# Nanobody mutations at the surface of a thioredoxin family protein

The target is a thioredoxin family protein from the Terrabacteria group.

Target sequence: MRTPDIELLWWAGCPSTDRAQAELEQALGDVGLSNARVRRTEIDTDDEASSRGFLGSPTILVDGVDVASPSPEGDVGLSCRVYRRRDGRISPTPDPDDMREALQRAARAREEDGR

Starting nanobody, numbered sequentially along the chain: EVQLVESGGGLVQPGGSLRLSCAASGFTIRSYDLIGWVRRAPGKGEELVAYIYQYRNLTDYADSVKGRFTISADISKNTAYLQMNSLRVEDTAVYYCAKIDFTEYGDYYHWGQGTLVTVSS

Computed backbone of the complex, before any changes:
């Protein structure tokens, strides 16, 4: 399969999920993966947050790997996530370059493994 | 109207300490508000040196100040603080307190007027 597995983890208490979806879709277009699907997975309970290691909403995984660099510390839980972007500012969503690079790495890995 | 007033800047020798204050008016600081400190040095861009998000029990710092600066907030006093220890000449800047709002249309910083910190022999 040529497209990565892309998952957007979210919690209803945080307003940034649609923004994260839109920014992720832009990153997909930027790297030539416009046909990839984004699976949205609601994290609704403390048990789900623990089992997924959920650092807060939204979280973006590409082939199970978080697109952000190791994030600022915060507990696993039902909370709103804060990302420090490459320009040093903070945002509720990951840096677009982190998303693009994660998608590119995953696409290259899939080409090497099974084309 | 959201207003932030910084105070506590001044002249200090390298190795010294200062405590900056950021008094909020026109709003009450709540645990879910994001409050930060941004500095601008002459001829340089902005650097977000610290922010606090009490709801997540989260503070974070730029690498340039980790271990030396501590951000805190006292909701009962409607005030945020930046404790600056082991000051260096490169910490010289105007320091602005900011309330940081995440919206569907963008991220907006509401700045104070700034307080000057000069670190010099």

All structures and effects described here are a structural model's predictions, plausible but untested by experiment.

## 1. What does L34I do in CDR1?

L34I is expected to enhance affinity greatly, and this variant becomes the incumbent, the design on which further mutations are made. The binder's leucine rests against V82 and I90, a hydrophobic patch on the target, whereas isoleucine only grazes them. Lighter contact does not explain so large a gain. Isoleucine branches closer to the backbone and may suit the local fold better, but that is an inference.

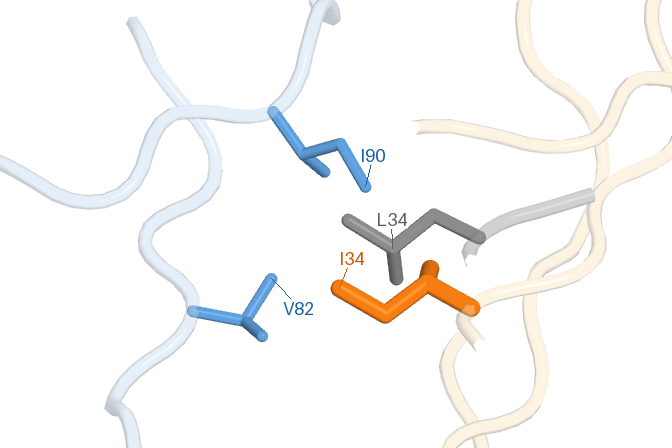
L34I beside target V82 and I90, with the old side chain in gray, the new one in orange and target residues in blue. Dashes in these pictures mark polar contacts in a single prediction; the discussion ignores those that don't recur across predictions.

## 2. Can position 34 be polar?

With I34N, the nanobody is predicted to bind far more weakly, so I34 stays. Isoleucine sits at the edge of target V82 and I90, while the asparagine variant cannot be placed reliably on the target. The two side chains are similar in size, which suggests that the trouble lies in bringing a polar amide into hydrophobic surroundings.

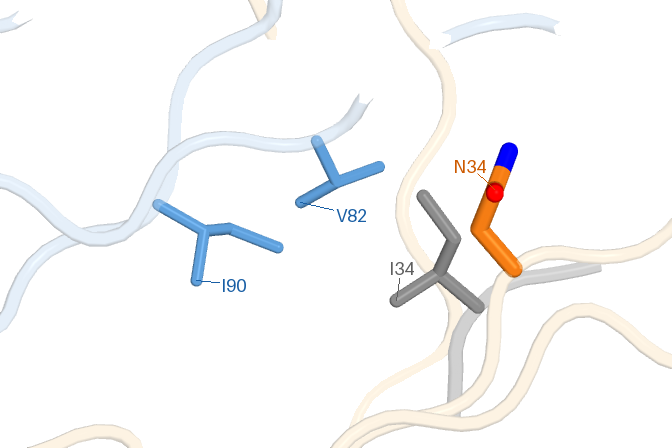
I34N, shown with target V82 and I90.

## 3. How does isoleucine compare with tyrosine at 109?

Y109I, in CDR3, is expected to reduce affinity and is set aside. The incumbent's tyrosine lies against target R89, but isoleucine finds no lasting contact. An aromatic ring offers a broad face for an arginine to rest on, which a shorter, branched side chain probably cannot supply.

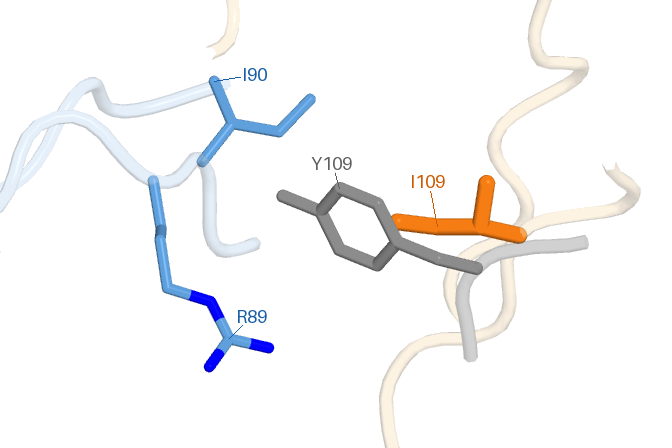
Y109I, shown with target R89 and I90.

## 4. What happens when G106 becomes an aspartate?

The G106D variant is predicted to bind more weakly, and glycine is kept. This CDR3 glycine brushes target R19. Aspartate could in principle pair with an arginine, yet it settles on no target residue. Elsewhere, binder D60 loses its packing with target P72, as does binder Y109 with target R89, so replacing the flexible glycine may shift the loop and the way the nanobody sits.

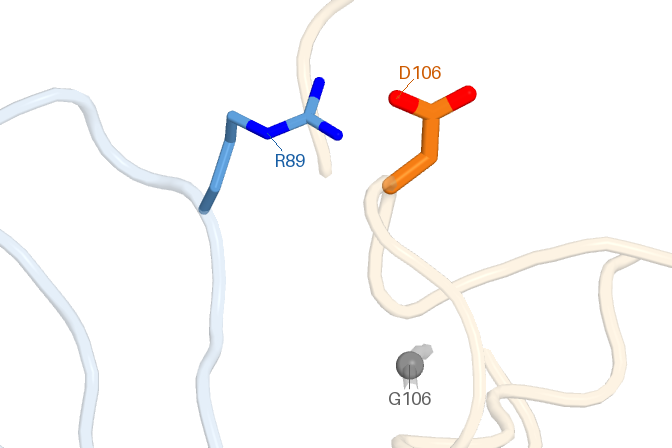
G106D with target R89, the old binder overlaid on the new pose.

## 5. Does the hydroxyl of Y53 matter?

Y53F, in CDR2, is expected to leave affinity about the same, and the incumbent keeps its tyrosine. Phenylalanine still meets target V82 but cannot make tyrosine's hydrogen bond to the backbone of target C80.

Other contacts rearrange. Binder R56, L58 and T103 gain contacts with target C80, V82 and R19, respectively. Binder Y55 and D60 stop packing against target S79 and P72, and R56 loses its backbone hydrogen bond with target D75. These gains and losses may roughly cancel.

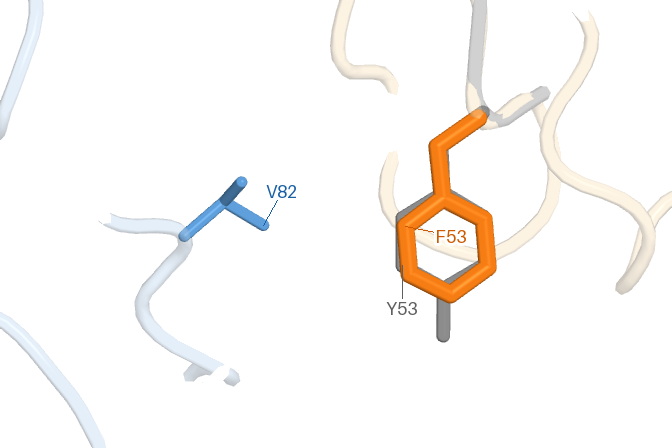
Y53F with target V82, the old binder overlaid on the new pose.

## 6. What if Y109 is trimmed to alanine?

Y109A is predicted to bind more weakly than the incumbent and is not kept. The ring's contact with target R89 disappears, and alanine makes no stable contact in its place. A lone methyl group is presumably too short to reach the arginine.

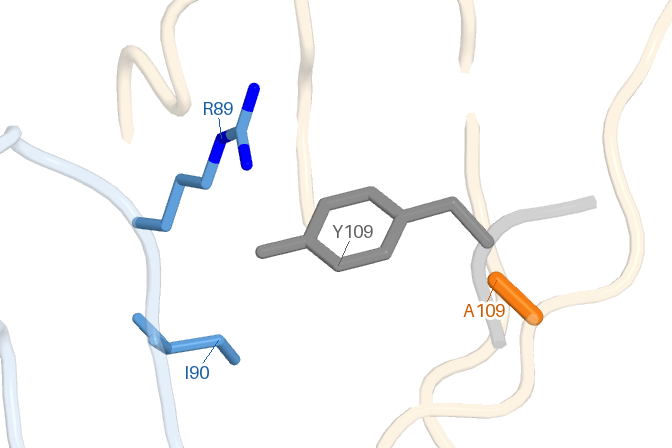
Y109A next to target R89 and I90.

## 7. Does glutamine suit position 109?

Y109Q is expected to reduce affinity, so tyrosine remains. Glutamine is long and can form hydrogen bonds, but it does not keep the contact with target R89, and binder D60 also comes away from target P72. Branched, small and polar replacements all lose R89, which points to the ring as the useful feature.

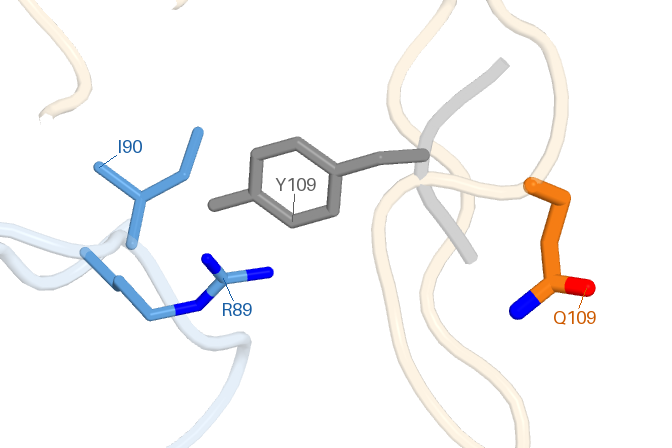
Y109Q next to target R89 and I90.

## 8. What does tryptophan do at position 104?

With E104W in CDR3, the nanobody is predicted to bind more weakly, and the incumbent stands. Glutamate only skims target P15 and R19, and tryptophan, for all its size, holds no consistent contact. Losing a negative charge near R19 or leaving a large ring exposed could be the cost, though such faint contacts cannot settle it.

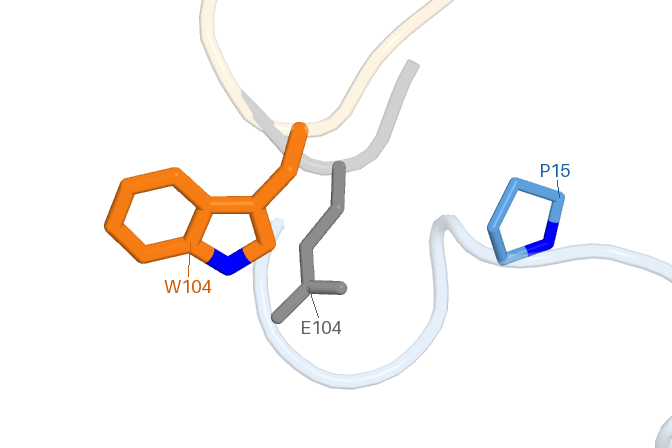
E104W, shown with target P15.

## 9. Can glutamine stand in for F102?

F102Q is expected to reduce affinity sharply and is dropped. In the incumbent, this CDR3 phenylalanine nestles against target V82, I90, S91 and P92. With glutamine, the model finds no dependable arrangement of the complex. The ring probably anchors the nanobody on this largely nonpolar surface, where an amide would shed water and get little in return.

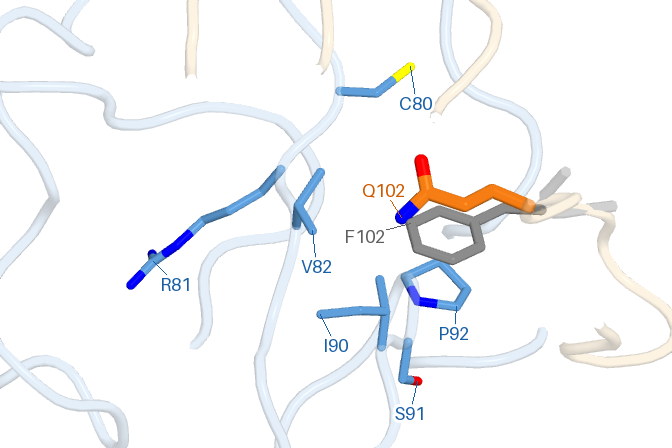
F102Q among target C80, R81, V82, I90, S91 and P92.

## 10. How does methionine fare at 102?

The F102M variant is predicted to bind more weakly, though the drop is smaller than with glutamine. Methionine still reaches target V82, I90, S91 and P92. However, binder D107 loses its salt bridge to target R19, and binder D60 its contact with target P72. A flexible hydrophobic chain seems to cover the site without positioning the binder as well as a rigid ring does. F102 stays.

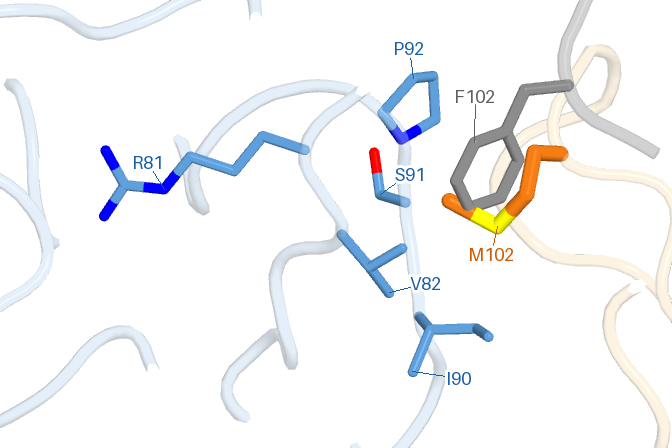
F102M among target R81, V82, I90, S91 and P92.

## 11. What changes with histidine at position 56?

R56H, in CDR2, is expected to reduce affinity and is not carried forward. The binder's arginine runs along a target loop, touching D75, G77 and S79, and its backbone hydrogen-bonds to that of D75. Histidine retains only S79, and binder D60 parts from target P72. A short, stiff ring may be unable to follow this loop as an extended chain can.

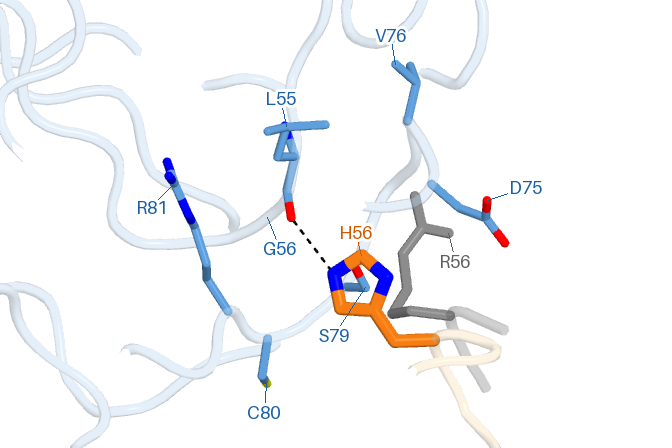
R56H with nearby target residues, including L55, D75, S79 and C80.

## 12. What changes with glutamine at position 56?

R56Q is predicted to bind more tightly and becomes the incumbent, carrying I34 with it. Glutamine preserves the backbone hydrogen bond with target D75. In place of arginine's packing, it lies against target G74 and hydrogen-bonds to target S79 and the backbone of target L55.

An amide can both donate and accept hydrogen bonds, which probably suits these exposed loops. Binder D60 loses target P72 here too, so that contact alone does not decide an outcome.

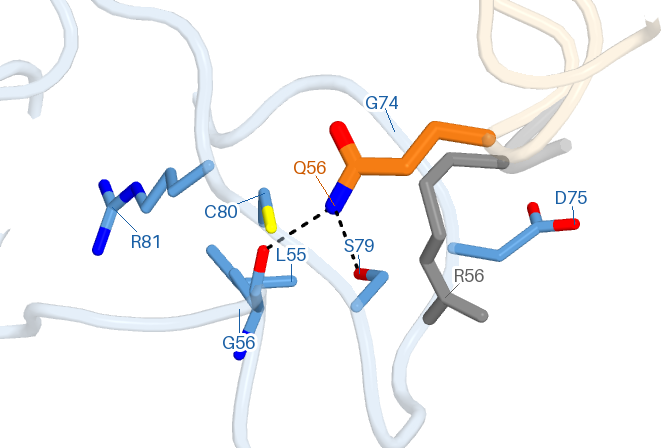
R56Q with nearby target residues, including L55, G74, D75 and S79.

## 13. How does Y53F behave alongside Q56?

On this incumbent, Y53F is expected to reduce affinity, so Y53 is retained. Tyrosine now packs against target C80 as well as V82, and still hydrogen-bonds to the C80 backbone. Phenylalanine keeps only V82. Unlike in trial 5, no new contacts appear elsewhere, which may be why a previously neutral mutation now has a cost.

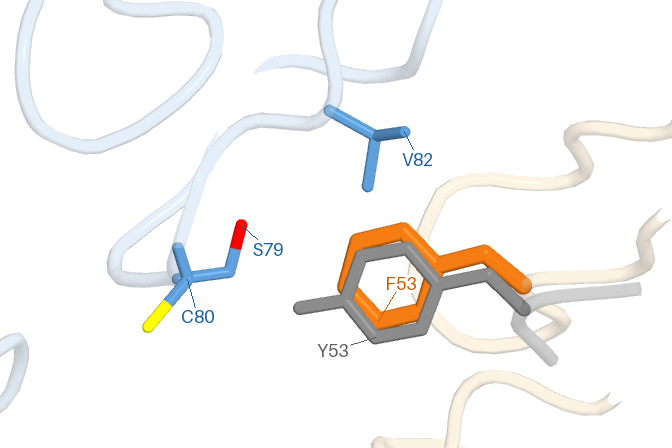
Y53F beside target S79, C80 and V82.

## 14. Can leucine take the place of Y51?

With Y51L in CDR2, the design is predicted to bind more weakly, and the incumbent is unchanged. Tyrosine spans target V82, R84 and I90, while leucine reaches only I90. Hydrophobic character alone appears insufficient here, since the length and flat face of the ring probably let it bridge the patch.

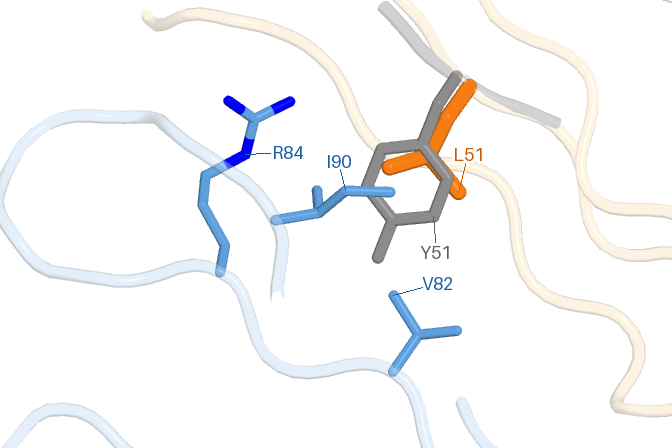
Y51L beside target V82, R84 and I90.

## 15. What does valine do at position 109?

Y109V is expected to reduce affinity and is discarded. Like isoleucine, alanine and glutamine, valine gives up tyrosine's packing against target R89 and gains no lasting contact. The apparent preference for a ring thus persists with Q56 in the binder.

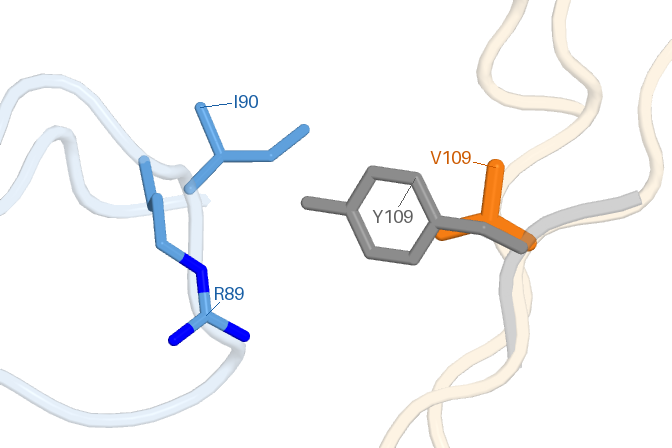
Y109V beside target R89 and I90.

## 16. What if Y51 becomes alanine?

The Y51A variant is predicted to bind far more weakly, so Y51 stays. Alanine loses target V82 and R84 and scarcely reaches I90. The change also spreads through CDR2, where Y53 loses its hydrogen bond to target C80. Binder Q56 trades its contacts with target L55 and G74 for new ones with S79 and C80. The steeper drop than with leucine suggests that bulk at 51 both covers the target and supports the neighboring loop.

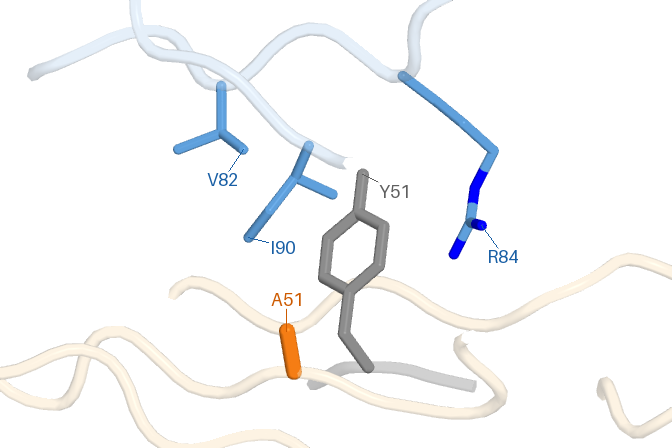
Y51A, shown with target V82, R84 and I90.

## 17. How does an aromatic ring fare at position 34?

I34Y is predicted to bind about as tightly as the incumbent, which keeps I34. Tyrosine presses against target V82, where isoleucine only grazes V82 and I90, and binder Q56 gains contacts with target S79 and C80. Meanwhile, binder Y53 loses its hold on target C80 and V82. The position evidently has room for a ring, but its benefit seems to come at a neighbor's expense.

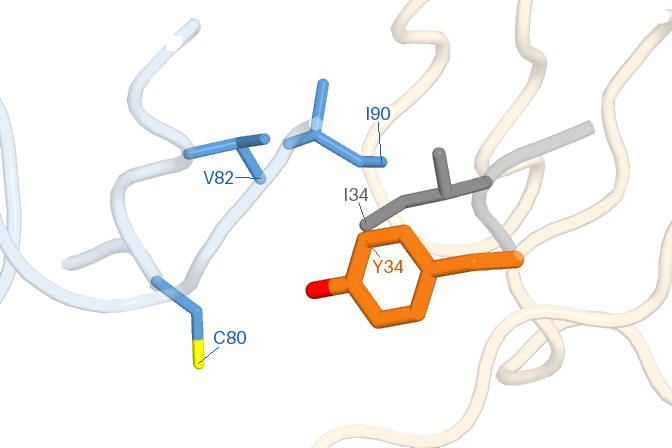
I34Y, shown with target C80, V82 and I90.

## 18. How does isoleucine compare with tyrosine at 55?

Y55I, in the binder's CDR2, is expected to enhance affinity and joins the incumbent. Both side chains lie against target S79, and the only other change is that binder L58 loses contact with target E73. These contacts do not account for the gain. A compact, branched residue might favor a useful loop shape, but that is conjecture.

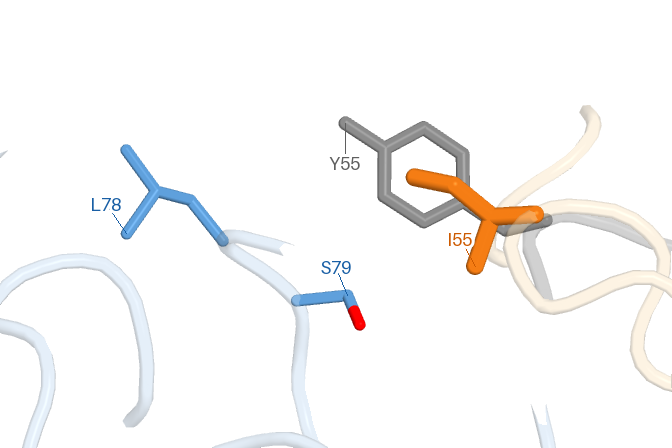
Y55I beside target L78 and S79.

## The resulting design

The best design combines L34I, Y55I and R56Q, and is predicted to bind far more tightly than the starting nanobody.

Final sequence: EVQLVESGGGLVQPGGSLRLSCAASGFTIRSYDIIGWVRRAPGKGEELVAYIYQIQNLTDYADSVKGRFTISADISKNTAYLQMNSLRVEDTAVYYCAKIDFTEYGDYYHWGQGTLVTVSS

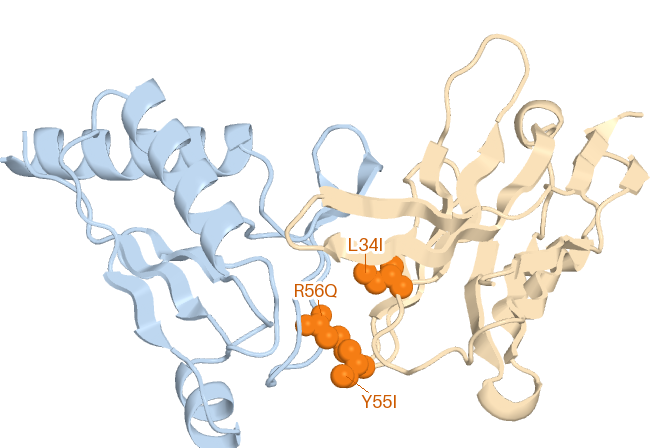
The whole final complex, with the target in pale blue, the binder in pale orange and the side chains that differ from the start as orange spheres.

## What this target wants from a binder

The predictions favor aromatic cover for the target's hydrophobic patch at V82 and I90. Binder Y51 and F102 provide it, supported by L48 and I100 against I90. At neighboring position 34, isoleucine and tyrosine do about equally well, while leucine and asparagine fare far worse than isoleucine.

Along the target's loops, the predictions favor hydrogen bonding. Binder Q56 bonds to target S79 and to the backbone at L55, D75 and C80, and with Q56 present, Y53 is best left with its hydroxyl for target C80. At binder position 55, isoleucine is preferred to tyrosine.

Among the target's arginines, R89 is best served by tyrosine at binder position 109. R84 and R19 form modelled salt bridges with binder D60 and D107, although no trial tests those aspartates directly.

The predictions argue against replacing the rings at binder positions 51, 102 and 109 with nonaromatic side chains, and against histidine at 56, tryptophan at 104 and aspartate at 106. The largest expected losses in affinity come at the hydrophobic patch, from putting an amide at 34 or 102 or cutting Y51 down to alanine.